# Reviewing nanobody mutations against a bacterial DUF4258 protein

The target is a bacterial protein containing DUF4258, a domain of unknown function. Its site combines a strand, an adjoining loop and helical surface, with a mix of aromatic, aliphatic and charged side chains.

Target sequence: MLSSLLKAKSLIHFDFYQDGDSGKRHIAKHNVTLEEINEFFNDSVFFEKQRQDKSFIAYSRLKSGRCLKVIYRKLSKANYFIITAFDLEDLYMIQLLDKEIQ

Starting nanobody sequence: QVQLQESGGGLEQAGDSLRLSCAASGLTLSNYVVGWFRQAPGKEREFVAYILPRDGSTYYTNSVKGRFTISRDNAKNTVYLQMNSLKPEDTAVYYCARYDLVRTGRVVTIYEYWGQGTQVTVSS

Numbering runs sequentially along each chain and follows no antibody scheme. On the target, the site takes in the strand from Phe46 to Lys49, nearby Tyr59, the loop at Ser44 and Val45, and helical residues from Phe41 to Asp43 and between Leu91 and Glu100. The nanobody's CDR3 runs along the strand, while its CDR2 and framework meet the helix around target Tyr92.

All structures and binding effects here are computed, not measured, and may be mistaken. Each mutant is compared with the parent, the best design up to that point.

## 1. Thr104 to Arg

Binder Thr104 sits in CDR3 and has no steady contact with the target. In silico, Thr104 to Arg should not alter affinity, and the parent stays.

The arginine finds no partner either, which probably explains the indifference. Elsewhere, binder Tyr50 gains packing on target Leu96.

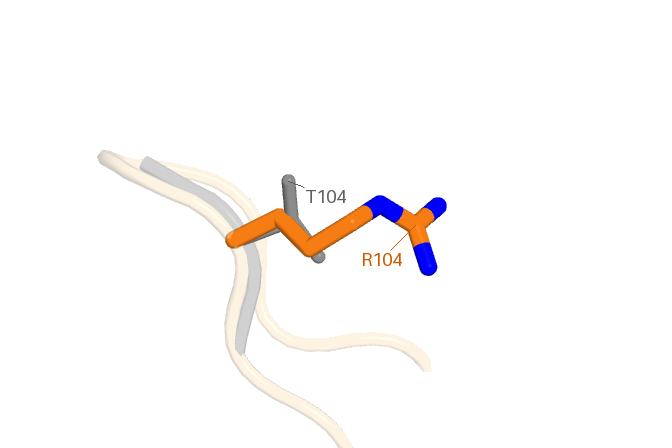
Thr104 to Arg, with the old side chain gray and the new one orange; target residues, blue in these close-ups, are too distant to appear here. Here and below, any dashes link polar atoms that lie close in one sampled model; the description keeps to bonds found in a majority of the models.

## 2. Leu101 to Ile

Binder Leu101, in CDR3, packs against target Glu100. On a first look at the prediction, Leu101 to Ile seems binding-neutral, so leucine is retained.

Isoleucine makes the same contact. Moving the branch point apparently matters little when size and hydrophobicity are preserved.

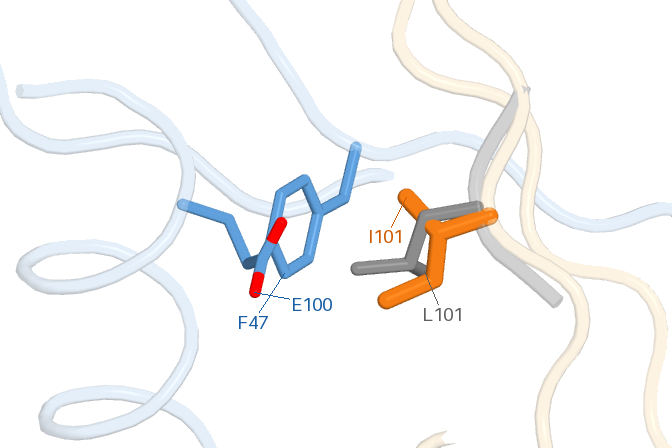
Leu101 to Ile, beside target Phe47 and Glu100.

## 3. Glu112 to Ala

Binder Glu112, late in CDR3, forms a salt bridge with target Lys49. Glu112 to Ala is likely a setback for predicted binding and is dropped.

Alanine has neither the charge nor the reach to engage the lysine. With no other contact changing, the lost salt bridge is the probable cause.

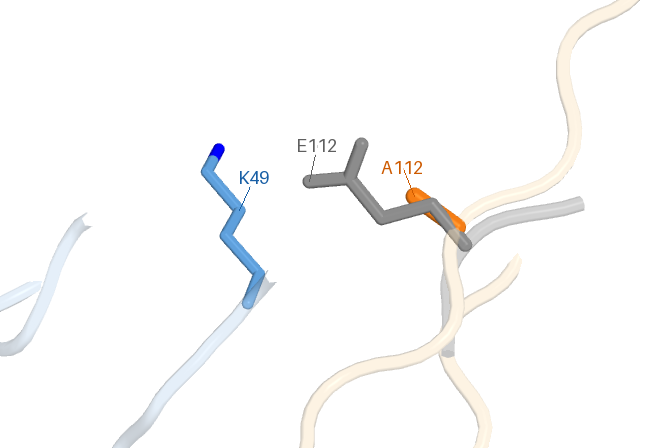
Glu112 to Ala, with target Lys49.

## 4. Arg106 to Tyr and Val108 to Leu

Both positions are in CDR3. Arg106 packs along target Asn42, Asp43 and Ser44, hydrogen-bonds to the Asn42 backbone, and pairs backbone to backbone with Phe46. Val108 pairs with the backbone of target Phe46 and Glu48 and rests on target Phe47. Carrying both mutations, the binder forms a modelled interaction weaker than the parent's, and neither is kept.

The backbone pairing survives, and Leu108 adds target Val45. Tyr106, however, leaves the Asn42 region for target Lys9 and Val45. Losing the arginine's hold there is a plausible cost, though the mutations are not separated.

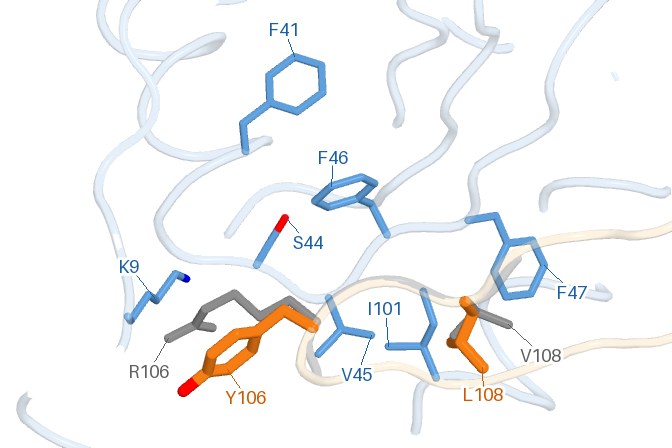
Arg106 to Tyr and Val108 to Leu, near target Lys9, Phe41 and Ser44 through Phe47.

## 5. Tyr59 to Ile and Val108 to Asn

Binder Tyr59, in CDR2, lies against target Leu91, Tyr92 and Gln95, while Val108 pairs with the strand and touches target Phe47. For this mutant, we'd expect weaker binding than the parent's, so it is set aside.

Ile59 trades target Leu91 for Leu96. Asn108 keeps the valine's contacts and adds a hydrogen bond to the target Phe46 backbone. Binder Arg103 moves from target Val45 to a salt bridge with Glu100, and binder Val107 loses target Glu48. The new polar contacts may not repay removing an aromatic ring from the helix or placing an amide beside a phenylalanine.

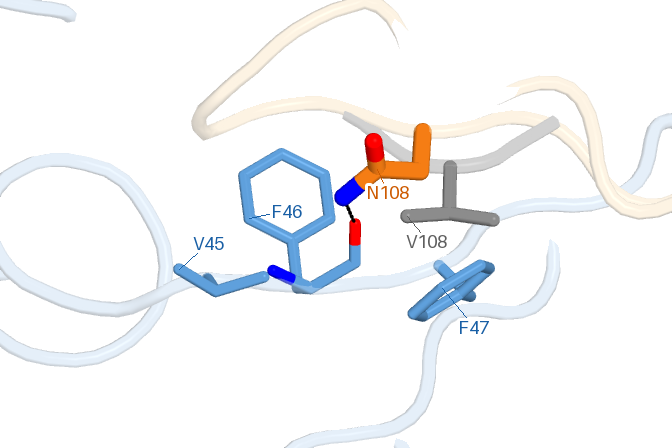
Val108 to Asn, with target Val45, Phe46 and Phe47.

## 6. Tyr99 to Arg

Binder Tyr99, at the start of CDR3, packs on target Leu96. In silico, Tyr99 to Arg should lower affinity, and tyrosine stays.

Arginine hydrogen-bonds to target Tyr92 but brings its positive charge close to target Lys49. Some packing is gained along the strand, while binder Tyr59 loses target Leu91. Charge repulsion and the missing ring could both contribute.

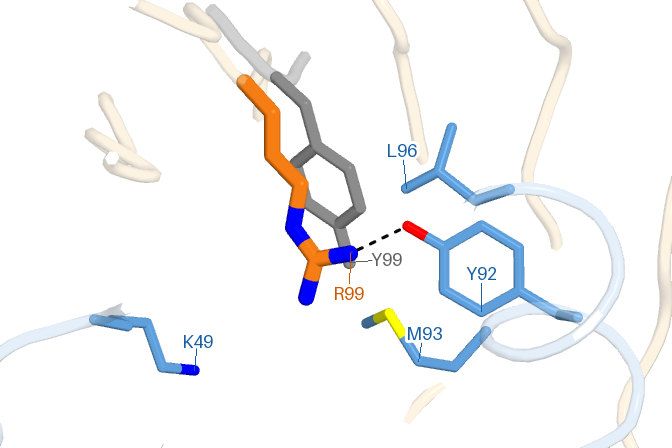
Tyr99 to Arg, among target Lys49, Tyr92, Met93 and Leu96.

## 7. Leu101 to Asp and Thr109 to Arg

In CDR3, Leu101 packs on target Glu100 and Thr109 only grazes target Glu48. By the prediction, this pair seems to hurt binding badly, and it is discarded.

Asp101 makes no steady contact, perhaps because a short acid is poorly suited to the neighborhood of a glutamate. Arg109 gains packing and a salt bridge with target Glu48 but also approaches the like-charged target Lys74. Either mutation could be responsible.

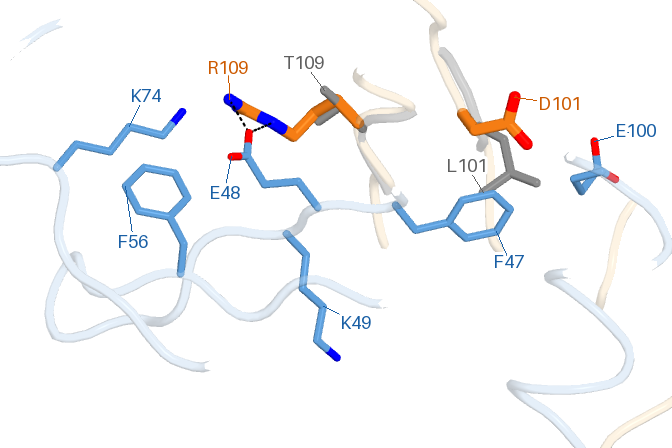
Thr109 to Arg and Leu101 to Asp, with target residues including Glu48, Lys74 and Glu100.

## 8. Arg103 to Pro

Binder Arg103, in CDR3, leans on target Val45. Arg103 to Pro is likely a wash for predicted binding, leaving the parent unchanged.

Proline has no steady target contact, and binder Arg106 now lies near the like charge of target Lys9. The packing by Arg103 appears dispensable, and the loop seems to accept a rigid residue here.

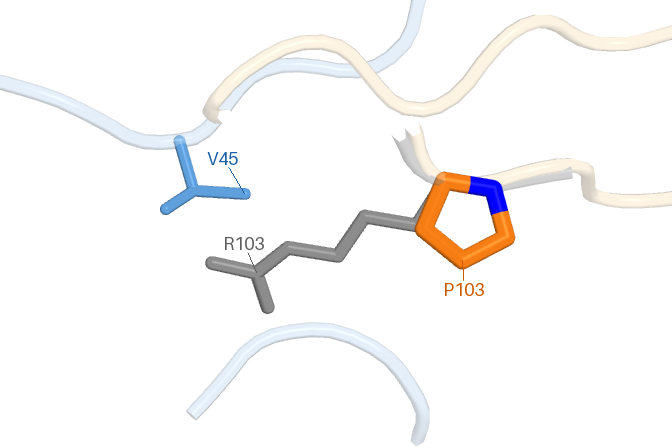
Arg103 to Pro, next to target Val45.

## 9. Val107 to Arg and Glu112 to Trp

Binder Val107 packs on target Phe46 and Glu48, and Glu112 makes the salt bridge to target Lys49. With these CDR3 mutations, the computed interaction is weaker than the parent's, and both are dropped.

Arg107 keeps the packing and adds a salt bridge to target Glu48 and a hydrogen bond to Tyr80, but sits near target Lys74. Trp112 packs on target Tyr92, while binder Tyr59 loses both that residue and Leu91. The Lys49 salt bridge is gone, as in mutant 3, and may again account for part of the decline.

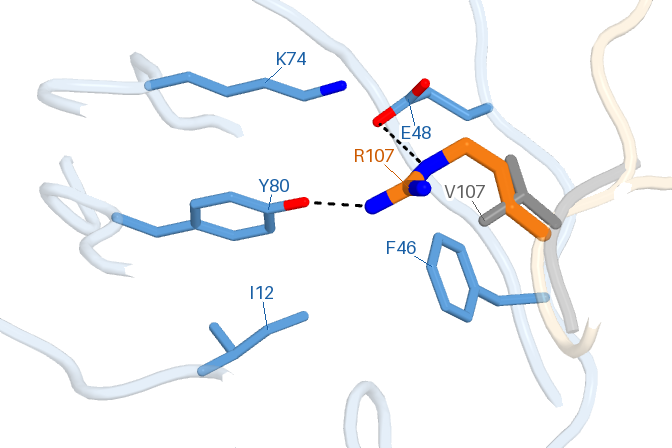
Val107 to Arg, with target Ile12, Phe46, Glu48, Lys74 and Tyr80.

## 10. Leu101 to Val and Ile110 to Ser

Binder Leu101 touches target Glu100. Ile110, also in CDR3, packs on target Phe47 and Tyr59 and pairs with the Glu48 backbone. For this mutant, we'd expect binding to be far weaker than the parent's, and it goes no further.

No reliable pose emerges, so new contacts cannot be described. Both side chains shrink, and serine would leave the target's aromatic patch poorly covered. That is a reasonable suspect, but valine may share the blame.

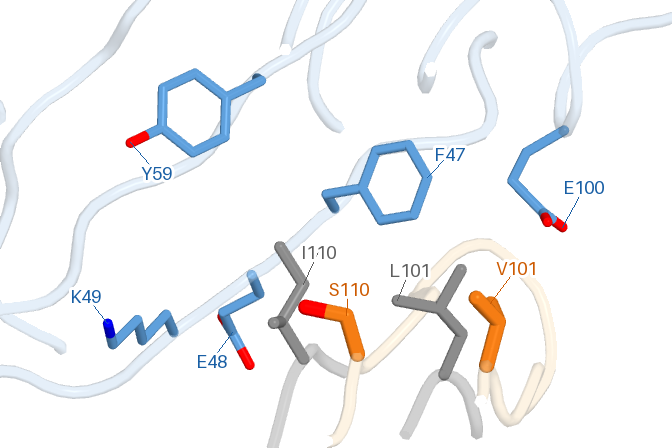
Ile110 to Ser and Leu101 to Val, with target Phe47, Glu48, Lys49, Tyr59 and Glu100.

## 11. Tyr50 to Thr and Val108 to Pro

Binder Tyr50, in CDR2, packs on target Tyr92 and hydrogen-bonds to Gln95. Val108 pairs with the backbone of target Phe46 and Glu48. In silico, these mutations should lower affinity sharply, so the parent stands.

The binder cannot be placed with confidence. Proline lacks the amide hydrogen needed for full strand pairing, and threonine is much shorter than the tyrosine it replaces. Either could undermine the interface.

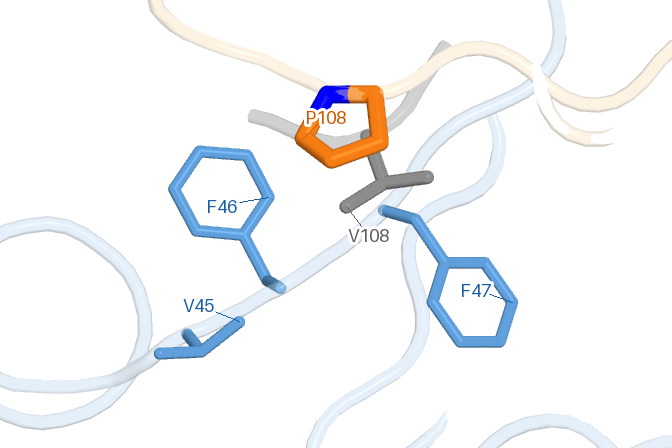
Val108 to Pro, against target Val45, Phe46 and Phe47.

## 12. Val108 to Gly

Binder Val108 contributes both backbone pairing and side-chain packing on target Phe47. Judging by the prediction, Val108 to Gly seems binding-neutral, and valine remains.

Glycine keeps the backbone hydrogen bonds to target Phe46 and Glu48. Binder Leu101 and Arg103 pick up target Phe47, and Leu101 also reaches Leu96, although binder Val107 loses target Glu48. This suggests that neighbors can make up for the missing side chain while the backbone stays paired.

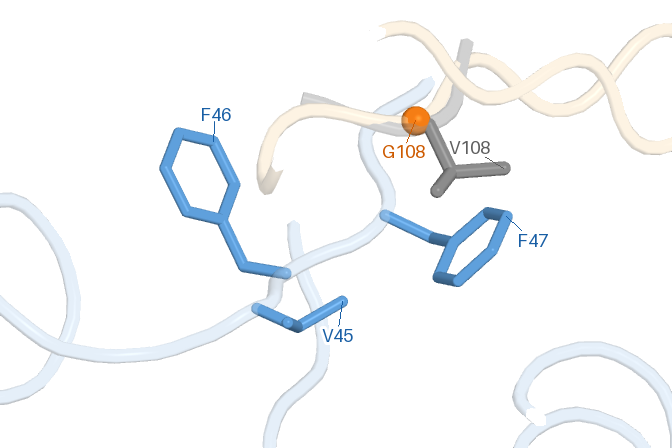
Val108 to Gly, with target Val45, Phe46 and Phe47.

## 13. Thr109 to Ser and Ile110 to Leu

Binder Thr109 just brushes target Glu48, while Ile110 pairs with that residue's backbone and packs on target Phe47 and Tyr59. The combination is likely an improvement in predicted binding, and it becomes the parent.

Ser109 remains marginal. Leu110 keeps the pairing and target Phe47 but exchanges target Tyr59 for Met93, and binder Tyr50 gains target Leu96. Leucine may fit better between strand and helix, though its effect is not isolated from the serine's.

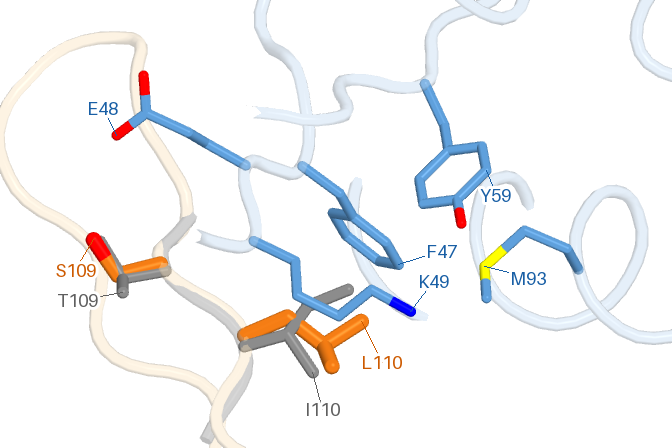
Ile110 to Leu and Thr109 to Ser, with target Phe47, Glu48, Lys49, Tyr59 and Met93.

## 14. Tyr99 to Ala

Binder Tyr99 rests against target Leu96 in the helix. Carrying Tyr99 to Ala, the binder is predicted to interact far more weakly than the parent, and the mutation is dropped.

There is no dependable pose to inspect. Since arginine also fares worse here, the ring probably supplies bulk that fills the interface or supports CDR3.

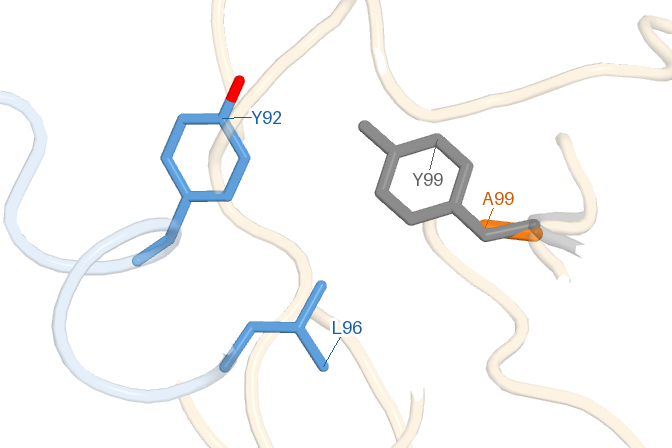
Tyr99 to Ala, overlaid on the parent's pose, with target Tyr92 and Leu96.

## 15. Val34 to Thr and Val108 to Ile

Binder Val34, in CDR1, has no steady target contact. Val108 pairs with the strand and packs on target Phe47. For this mutant, we'd expect stronger binding than the parent's, and both mutations carry forward.

Thr34 stays off the target. Ile108 keeps the valine's contacts and extends to target Val45, while binder Tyr99 loses target Leu96. Isoleucine may help by adding hydrophobic surface while keeping the beta-branching that suits strands. However, leucine also reaches Val45 in mutant 4, and an indirect effect of Thr34 remains possible.

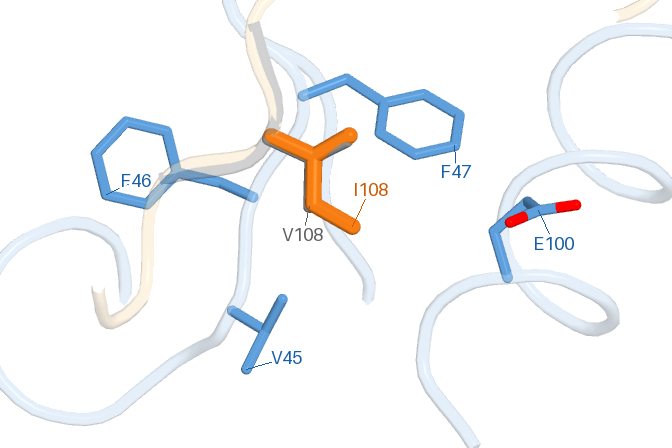
Val108 to Ile, with target Val45, Phe46, Phe47 and Glu100.

## 16. Pro53 to Ala

Binder Pro53, in CDR2, makes no lasting contact with the target. In silico, Pro53 to Ala should raise affinity, and this mutant becomes the parent.

Alanine does not touch the target either, so contacts do not explain the gain. Removing proline's constraint might let CDR2 settle more favorably.

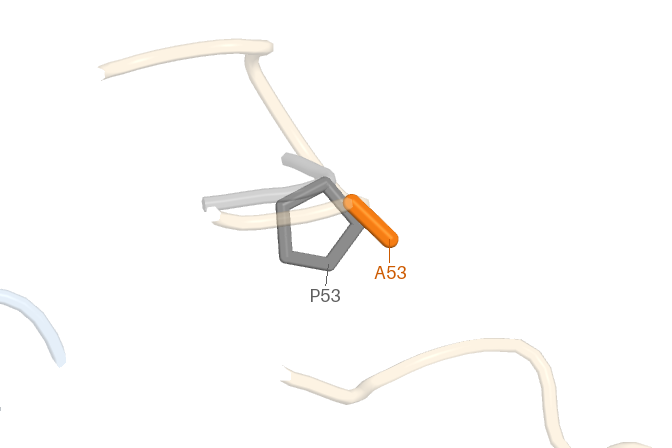
Pro53 to Ala, with no target residue near enough to be drawn.

## 17. Val107 to Thr and Ile108 to Met

Binder Val107 packs on target Phe46 and Glu48. Ile108 pairs with their backbone and touches target Val45, Phe47 and Glu100. On the computed evidence, this pair seems to hurt binding severely, and the parent is kept.

The pose is too uncertain to assign contacts. Threonine puts a hydroxyl into a packing position, and methionine replaces a branched side chain with a long, flexible one. Either might unsettle the paired strand.

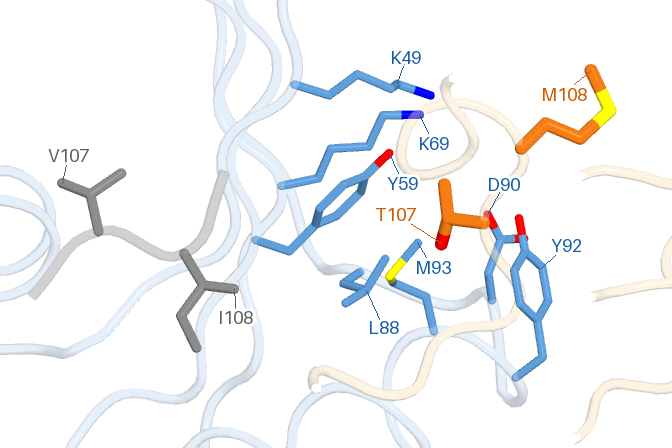
Ile108 to Met and Val107 to Thr, overlaid on the parent's pose, with target residues including Lys49, Tyr59, Tyr92 and Met93.

## The resulting design

The best design is mutant 16, which carries Val34 to Thr, Pro53 to Ala, Val108 to Ile, Thr109 to Ser and Ile110 to Leu. It is predicted to bind far better than the starting nanobody, with a confidently modelled interface.

Final nanobody sequence: QVQLQESGGGLEQAGDSLRLSCAASGLTLSNYVTGWFRQAPGKEREFVAYILARDGSTYYTNSVKGRFTISRDNAKNTVYLQMNSLKPEDTAVYYCARYDLVRTGRVISLYEYWGQGTQVTVSS

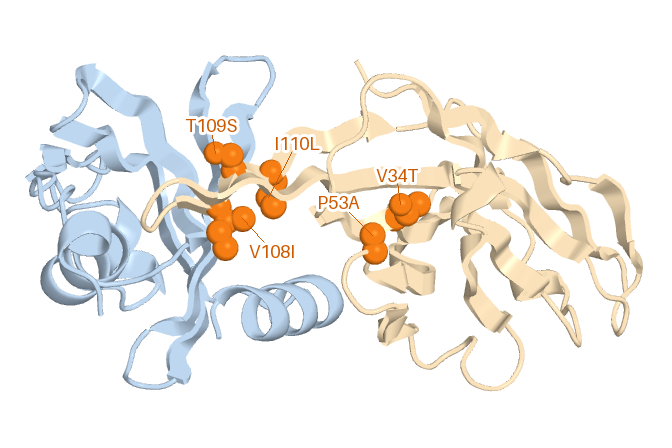
The final complex, with the target pale blue, the binder pale orange and the side chains that differ from the start as orange spheres.

## What this target wants from a binder

The predictions favor a CDR3 that pairs with the backbone of target Phe46 and Glu48 through binder positions 106, 108 and 110. The preferred design has Val107 against target Phe46, and Ile108 and Leu110 against target Phe47. Arg106 holds the target's Asn42 region, Leu101 covers target Phe47 and Glu100, and an acid at 112 meets target Lys49.

On the helix, the predictions favor aromatic side chains. Binder Phe37, Phe47, Tyr50 and Tyr59 gather around target Tyr92, and binder Tyr99, now against target Met93, resists both replacements tried. Alanine is preferred to proline at 53. In the final model, binder Arg54 and Asp55 also form salt bridges with target Glu100 and Lys99, respectively, though neither is tested by mutation.

Binder positions 103 and 104 look tolerant. The predictions argue against removing Tyr99 or Glu112 and, less directly because the mutations come in pairs, against proline in the paired strand or small polar residues at 101 and 110. Added arginines near target Lys49 or Lys74 also warrant caution: every such mutant is predicted to bind more weakly, even when it gains a salt bridge.